Scientist: A methionine on a strand of GrpE, a bacterial co-chaperone, offers a greasy contact in a site that also spans charged helical residues. Here are that target and a 64-residue minibinder.

Target: MQERDEKKVDDLEEIEDADYVVLEKDSNDLEEDVKESDGLEEDVNESKDLEVEELKNQLVRLSADFANYKKRTEKEKKEYVELGVRKLTLDLLPVLDNLERALNSIEEFAKDDEIFKGITIIDDQILEVLKKNGIEVIEAKGKKFDPNLHHAVALVETEDGESDEVVDVLQKGFKINDIVIRPSMVTVSKNN

Starting binder: SKLYMTRYMFRFLLETAERNPGFLVEILREPKEVEDGSGQRYRVYEMNINGKPYTVYVELEDDQ

Folding the sequences together gives this model.
């Protein structure tokens, strides 16, 4: 309160759309309002002082309400953007899956080919763009199976005796800001 | 490259391929039936899943 009153003037153009509500310079005038009057004039001045104080209290409340509204609105804007990114990502995933399937199908005989290498770089670039927008691949291969992140489609016998580990990733899963969009579809080890 | 699954998991795999354009399953030849040393019977598929080859063993029930 004092900090704002000491700035005083007029309080300022940087509040572009609330500038004319800040009106006025108001708190310090009360010290200059000399008590020039006798009993009846003092009663009128006290009534005006009470009205001024009530209006100041209303302004403080309105300012707090506006600040709370702005915070809520900014939070809602971020959430709305995240929903849009999530929707676009869901629509993009089959395209990315098809790209990676095509790479998988030709890898054995084309892995040294410059076209194959170039397309692989593009695939990596797409994944990096997704990462910049908060969309990450759910790492699965070699990890412990986690039903919150992975969906097991098949079991694989393993010789090393480790159980419940992800052996292979059949389809990449993705998460946005730690919320799963699609789980990774995996194969999981079992003991013999 | 060997995958073992129940009939329910195999159905789920096929349903996933039907609903997801980015998930492709290709059966490469007619399946055959085999039995392991414990008496467990399987239907064996040679298939590509998303461009990678697998031999898939699907468990069969006894009265089949």
């Amino acid at each position: 309160m004092q900090e704002r009153d000491e700035k005083k003037v007029d309080d300022l153009e940087e509040i572009e759309d609330a500038d004319y509500v800040v009106l006025e310079k108001d708190s310090n005038d009360l010290e200059e309002d000399v008590k020039e009057s006798d009993g009846l004039e003092e009663d009128v001045n006290e009534s005006k002082d009470l009205e001024v104080e009530e209006l100041k209290n209303q302004l403080v409340r309105l300012s707090a309400d506006f600040a709370n509204y702005k915070k809520r609105t900014e939070k809602e804007k971020k959430e709305y953007v995240e929903l849009g990114v999530r929707k676009l990502t869901l629509d993009l995933l089959p395209v990315l899956d098809n790209l990676e399937r095509a790479l998988n199908s030709i890898e054995e005989f084309a892995k040294d080919d410059e076209i194959f290498k170039g397309i692989t770089i593009i695939d990596d670039q797409i994944l990096e763009v997704l990462k910049k927008n908060g969309i990450e691949v759910i790492e699965a291969k070699g990890k412990k199976f986690d039903p919150n992140l992975h969906h097991a489609v098949a079991l694989v016998e393993t010789e090393d005796g480790e159980s419940d580990e992800v052996v292979d990733v059949l389809q990449k899963g993705f998460k946005i800001n730690d919320i799963v969009i699609r789980p990774s579809m995996v194969t999981v080890s079992k003991n013999n | 490259s060997k995958l073992y699954m129940t009939r329910y998991m195999f159905r789920f795999l096929l349903e996933t391929a039907e609903r997801n354009p980015g998930f492709l399953v290709e059966i490469l030849r007619e399946p055959k039936e085999v039995e392991d040393g414990s008496g467990q019977r399987y239907r064996v598929y040679e298939m590509n899943i998303n461009g990678k080859p697998y031999t898939v063993y699907v468990e069969l029930e006894d009265d089949q």

How do they meet?

Colleague: The structures and binding effects are predictions from modelled interfaces, not measurements. The binder's Thr16 and Phe23 rest on that methionine, Met185. Its first strand pairs with the target at Leu155, its helix covers Val153, and a later strand meets Asp168 and Leu170. Here, residues numbered above 64 are always the target's. Each round is compared with the reference, the best design so far.

Scientist: In the binder's first strand, Met5 lies against the target's Ala154. What does Met5Tyr do?

Colleague: It is predicted to destabilize the complex severely. No reliable binding arrangement emerges, perhaps because a rigid ring fits poorly where flexible methionine could adapt.

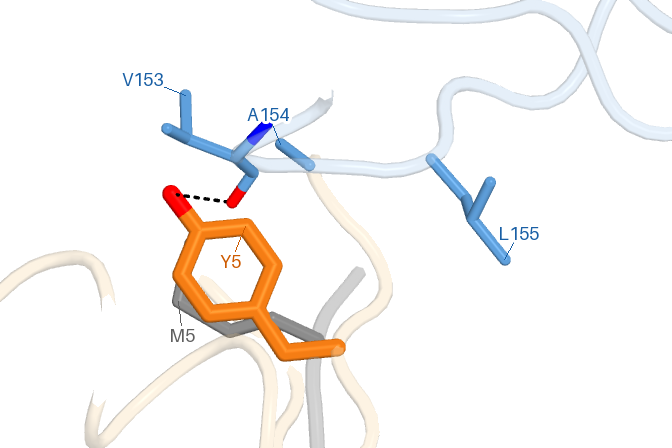
Met5Tyr beside Val153, Ala154 and Leu155, with the old side chain gray, the new one orange and target residues blue. Throughout, dashed lines are the polar contacts of just the one model drawn; the text follows the consensus of the predictions, so the two can differ.

Scientist: Leu13 touches Val153, Lys52 touches Asn104 and forms a salt bridge with Asp168, and Tyr54 hydrogen-bonds to Asp168 while resting on Leu170. What about Leu13Gln+Lys52Arg+Tyr54Met?

Colleague: Predicted binding is greatly reduced, and the binder's placement is uncertain. Polar glutamine may suit valine poorly, and methionine lacks tyrosine's ring and hydroxyl, but their effects can't be separated.

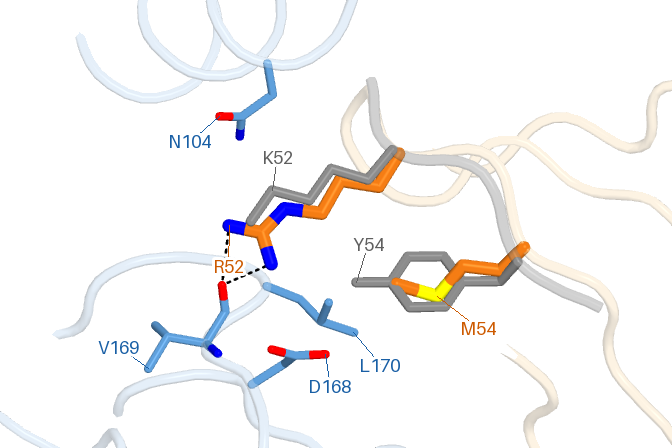
Lys52Arg+Tyr54Met near Asn104, Asp168, Val169 and Leu170.

Scientist: Ser38Lys+Lys52Arg+Tyr54Phe changes the same two partners of Asp168, plus a loop serine with no steady target contact. How does it fare?

Colleague: Predicted binding is reduced. Lys38 stays off the interface, while Arg52 keeps lysine's contacts and adds a hydrogen bond to Val169's backbone. Phe54 retains Leu170 but cannot hydrogen-bond to Asp168, and Phe23 loses Met185. Those losses may outweigh the gain here.

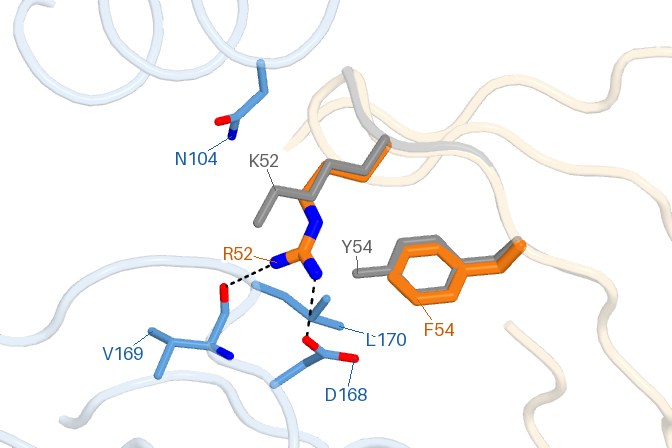
Lys52Arg+Tyr54Phe near Asn104, Asp168, Val169 and Leu170.

Scientist: And Pro21Met+Ile49Val+Gly51Asn? Pro21 grazes Pro94 and Asn98, Ile49 rests on Leu170, and Gly51 brushes Arg101, Asn104 and Ser105.

Colleague: Predicted binding is essentially unchanged, so the reference stays. Met21 reaches Val95 and its backbone hydrogen-bonds to Arg101, Val49 keeps Leu170, and Asn51 remains peripheral. Asn20 gains Pro94 and Asp97, and Asn50 trades Asn104 for Arg101, but Lys52 loses both partners. Gains and losses seem to cancel.

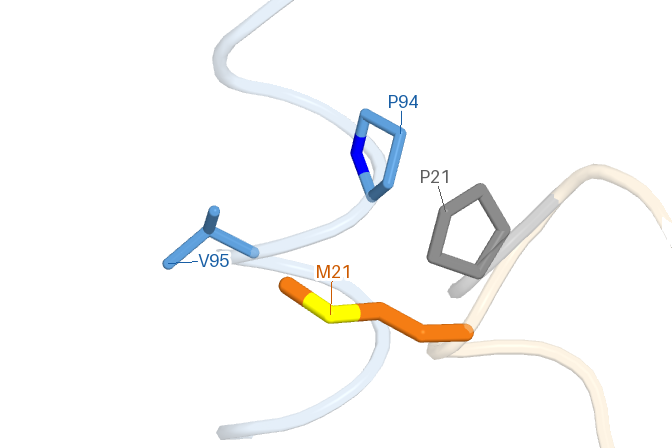
Pro21Met beside Pro94 and Val95.

Scientist: Leu3 sits against Ala154 and Thr187, while Gly22 skims Pro94, Asp97, Asn98 and Gln171. What comes of Leu3Ser+Gly22Tyr?

Colleague: The pair is predicted to destabilize the complex and yields no dependable arrangement. Serine gives up hydrophobic surface, and tyrosine could crowd the loop against the target's helix.

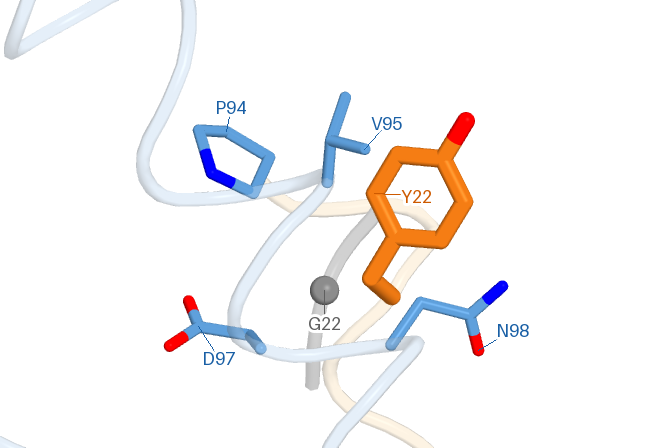
Gly22Tyr near Pro94, Val95, Asp97 and Asn98.

Scientist: Tyr4 pairs with Leu155 through backbone hydrogen bonding and touches Glu157. Phe23 spans Leu170, Gln171 and Met185. What happens with Tyr4Gln+Phe23Leu?

Colleague: Predicted binding is reduced, with the docking left unresolved. Glutamine could still pair through its backbone, so the cost may lie in losing one or both broad aromatic surfaces.

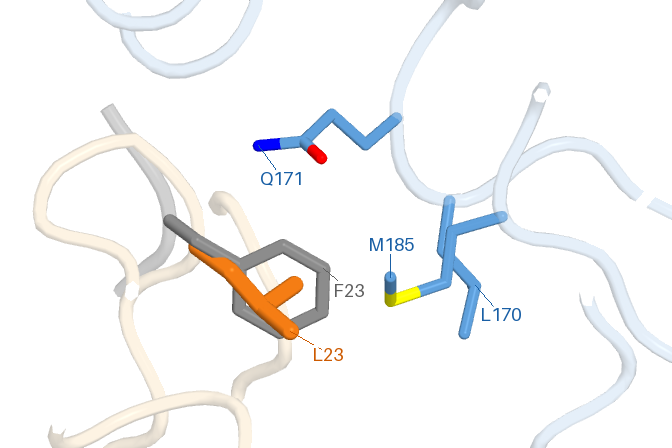
Phe23Leu beside Leu170, Gln171 and Met185.

Scientist: Glu35, in the binder's third strand, has no lasting contact with GrpE. What about Glu35Ile?

Colleague: This replacement is predicted to stabilize the complex, and it enters the reference. Ile35 doesn't engage the target either, but Tyr4 gains Lys190 and Pro21 settles on Pro94, while Asn50 loses its bond to Asn104. Isoleucine favors strands and may steady the binder's fold, though the contacts don't establish that.

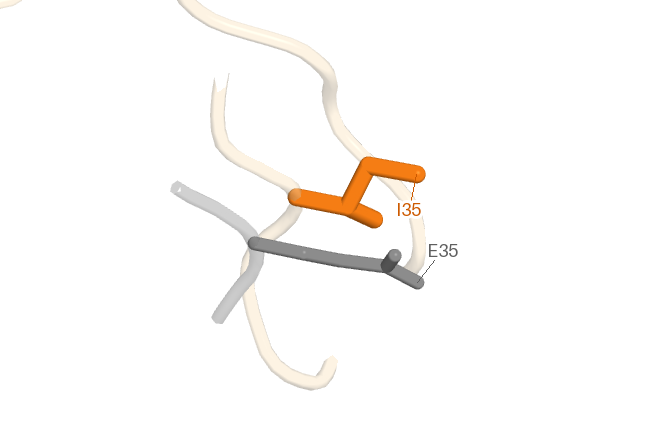
Glu35Ile, with no target residue close enough to draw.

Scientist: In this reference, Thr16 touches Met185, Phe23 touches Gln171 and Met185, and Leu24 lies against Arg101. And Thr16Ile+Phe23Gln+Leu24Trp?

Colleague: Predicted binding is sharply reduced, and no trustworthy complex appears. Glutamine may cover methionine poorly, or the larger residues at 16 and 24 may not fit.

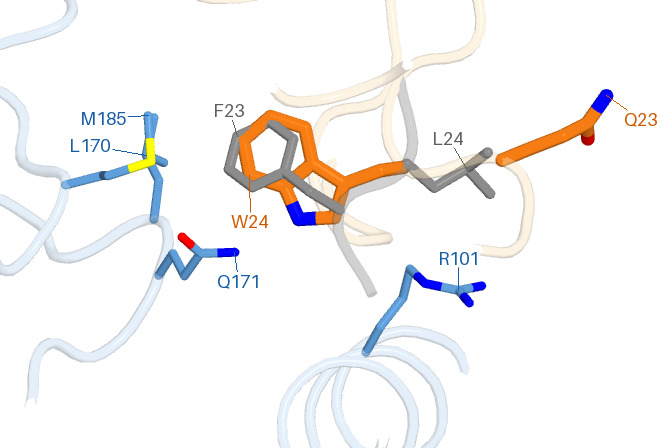
Phe23Gln+Leu24Trp laid onto the reference's pose, near Arg101, Leu170, Gln171 and Met185.

Scientist: Met9Leu+Gly22Ser+Leu24Val alters the methionine on Val153, the glycine skimming the target's helix and the leucine on Arg101. What is the result?

Colleague: It is predicted to destabilize the complex. Ser22 touches Pro94 and hydrogen-bonds to Asp97 and, through the backbone, Gln171. Val24 keeps Arg101, and Asn50 regains Asn104. However, Leu9 only grazes Val153, and the Tyr4–Lys190 and Pro21–Pro94 contacts disappear. The new polar bonds may not repay the lost packing.

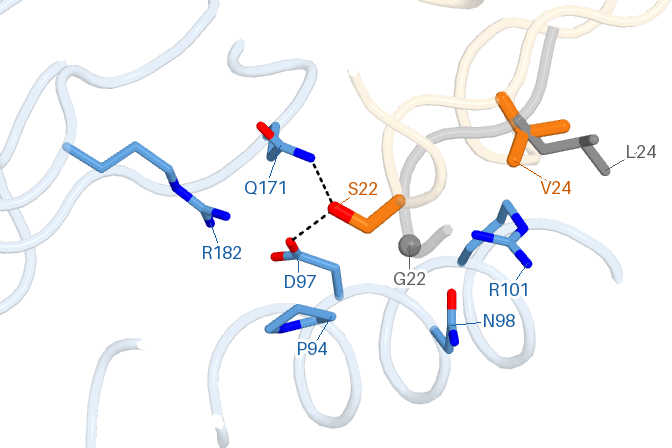
Gly22Ser+Leu24Val near Pro94, Asp97, Arg101 and Gln171.

Scientist: Tyr4 meets Leu155, Glu157 and Lys190, Gly22 lies lightly by Pro94, and Phe23 covers Gln171 and Met185. How does Tyr4Leu+Gly22Phe+Phe23Leu do?

Colleague: Predicted binding is heavily reduced, without a credible placement. A ring at 22 apparently cannot make up for those removed at 4 and 23, and may itself obstruct the fit.

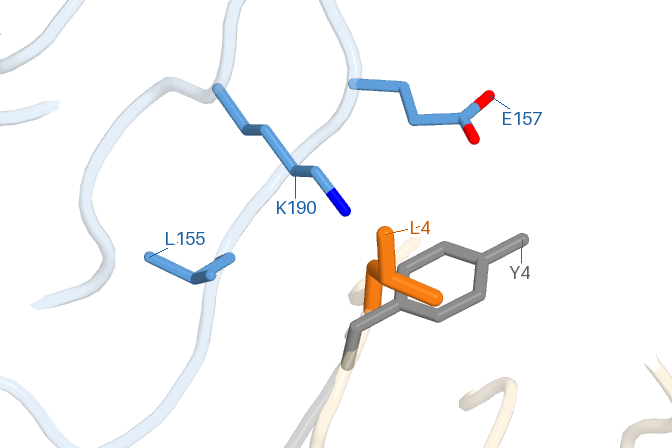
Tyr4Leu beside Leu155, Glu157 and Lys190.

Scientist: The binder's helix lays Phe12 across His151, Val153 and Met185, while Pro21 rests on Pro94 with Gly22 alongside. What about Phe12Asn+Pro21Ile+Gly22Leu?

Colleague: Together they are predicted to destabilize the complex greatly, leaving its geometry uncertain. Small, polar asparagine probably cannot cover that patch, and the loop also loses two residues with unusual backbone preferences.

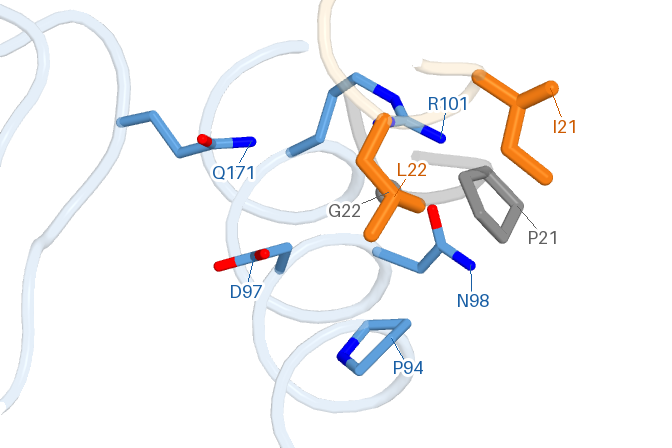
Pro21Ile+Gly22Leu near Pro94, Asp97, Asn98 and Arg101.

Scientist: Lys52 has no steady partner in this reference, while Tyr54 still meets Asp168 and Leu170. What does Lys52Arg+Tyr54Phe do by itself?

Colleague: Predicted binding is much reduced. Arg52 engages Asn104, Asp168 and Val169's backbone, Leu13 regains Val153, and Asn50 regains Asn104. Phe54 keeps only Leu170, and the Tyr4–Lys190 and Pro21–Pro94 contacts go. These trades don't readily explain so large a drop.

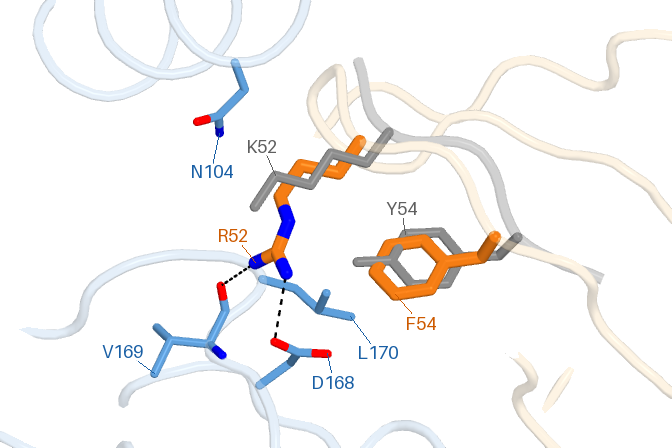
Lys52Arg+Tyr54Phe beside Asn104, Asp168, Val169 and Leu170.

Scientist: And Met9Leu+Tyr54Phe, changing the residue on Val153 and the one bridging Asp168 and Leu170?

Colleague: That is predicted to destabilize the complex strongly, with no convincing arrangement. Leucine's shorter reach may matter, as its earlier glancing contact suggests. Removing the hydroxyl with no arginine at 52 might also leave Asp168 unpartnered.

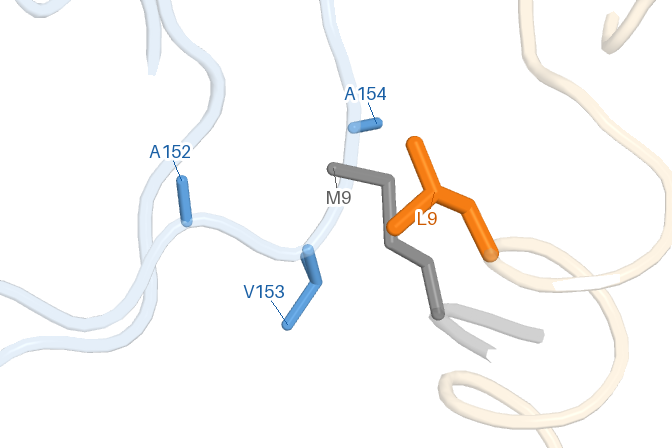
Met9Leu beside Ala152, Val153 and Ala154.

Scientist: What about Met9Tyr+Gly22Met, again at the Val153 contact and the glycine near Pro94 and Arg101?

Colleague: Predicted binding is drastically reduced, and the binder has no clear resting place. Position 9 may need methionine's slender, flexible chain, or position 22 may need glycine's backbone freedom.

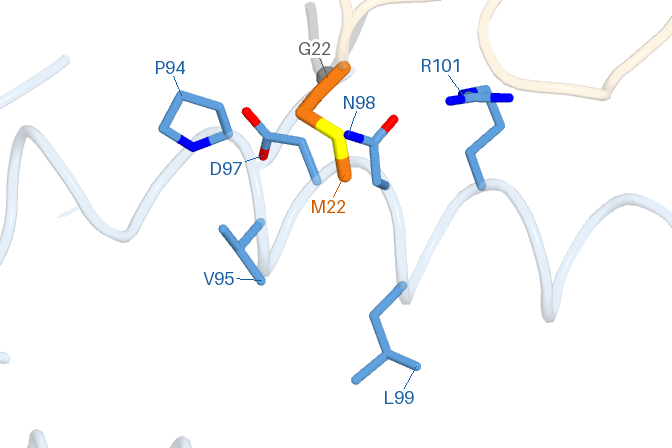
Gly22Met laid onto the reference's pose, near Pro94, Asp97, Asn98 and Arg101.

Scientist: In the same loop, Asn20 hydrogen-bonds to Asp97 and Leu24 leans on Arg101. How does Asn20Asp+Leu24Pro fare?

Colleague: Predicted binding is greatly improved, and both join Ile35 in the reference. Asp20 forms a salt bridge with Arg182 and a hydrogen bond with Gln171, despite sitting near the like-charged Asp97. Pro24 keeps the Arg101 contact, and Asn50 gains a hydrogen bond to that arginine. The new polar contacts could help, as could proline stiffening the loop, but neither replacement is isolated.

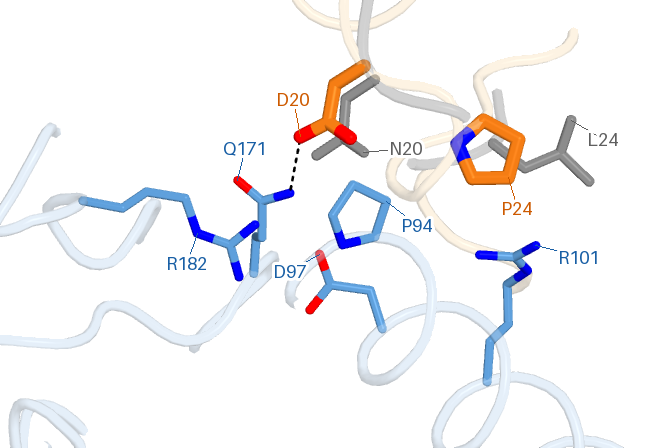
Asn20Asp+Leu24Pro near Asp97, Arg101, Gln171 and Arg182.

Scientist: Here neither Leu13 nor Lys52 holds a steady contact, and Tyr54 meets Asp168 and Leu170. What comes of Leu13Val+Lys52Arg+Tyr54Phe?

Colleague: The combination is predicted to stabilize the complex, so all three are carried forward. Val13 contacts Val153, Arg52 binds Asp168 and Val169's backbone, and Phe54 stays on Leu170. Since the replacements at 52 and 54 lost ground earlier, the gain may depend on Val13, the altered loop or both.

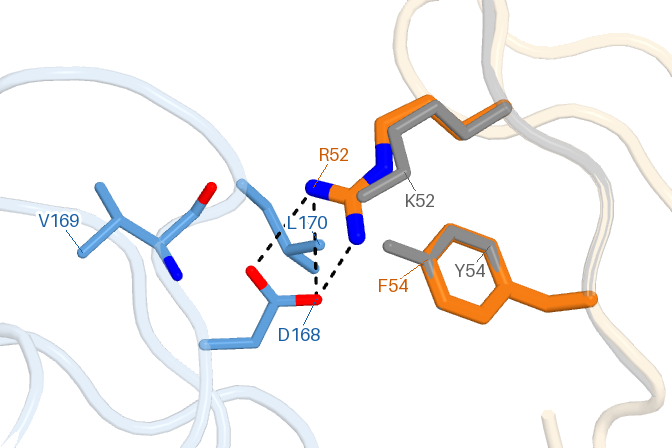
Lys52Arg+Tyr54Phe beside Asp168, Val169 and Leu170.

Scientist: Gly22's backbone now hydrogen-bonds to Arg101, Pro24 rests on that arginine, and Phe23 spans Leu170, Gln171 and Met185. What about Gly22Phe+Phe23Leu+Pro24Trp?

Colleague: Predicted binding is severely reduced, and no reliable complex forms. Bulky rings replacing glycine and proline probably reshape the loop, while leucine offers less surface at 23.

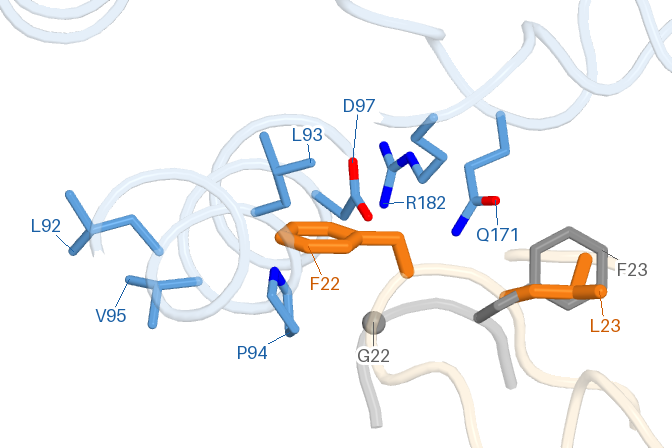
Gly22Phe+Phe23Leu laid onto the reference's pose, near Pro94, Asp97, Gln171 and Arg182.

Scientist: Which design comes out best overall?

Colleague: The one carrying Leu13Val+Asn20Asp+Leu24Pro+Glu35Ile+Lys52Arg+Tyr54Phe. Its modelled interface is confident, and predicted binding is greatly improved over the start.

Its sequence: SKLYMTRYMFRFVLETAERDPGFPVEILREPKEVIDGSGQRYRVYEMNINGRPFTVYVELEDDQ

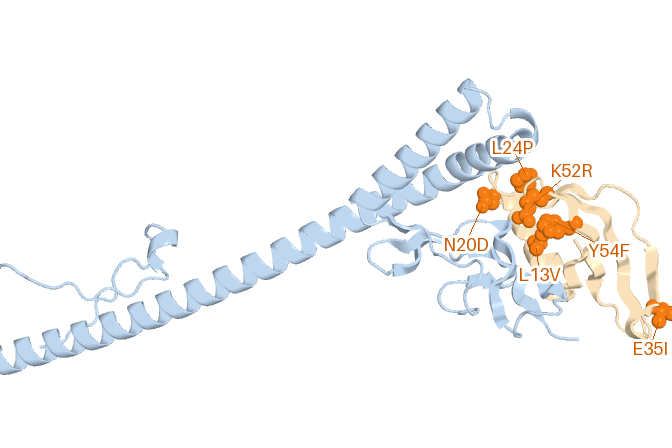
The whole final complex, with the target pale blue, the binder pale orange and side chains that differ from the start as orange spheres.

Scientist: So what does this target want from a binder?

Colleague: The predictions favor broad hydrophobic coverage of its strands. The binder's Leu3 and Met5 flank Ala154, with Tyr4 pairing to Leu155. Met9, Phe12 and Val13 cover Val153, while Phe12, Thr16 and Phe23 surround Met185.

Near the target's helix, they favor a compact loop of Pro21, Gly22 and Pro24, with Asp20 bonding to Gln171, although its Arg182 salt bridge is absent from the final model. Asn50 bonds to Arg101 and Leu170's backbone. Arg52 on Asp168 and Phe54 on Leu170 are favored only alongside the other retained replacements. Strand-friendly Ile35 is predicted to help from outside the interface.

They argue against tyrosine at 5, replacing Met9, removing the rings at 4, 12 or 23, and adding a side chain at 22 or tryptophan at 24. Apart from Met5Tyr, those warnings come from combined replacements, so each position's share remains uncertain.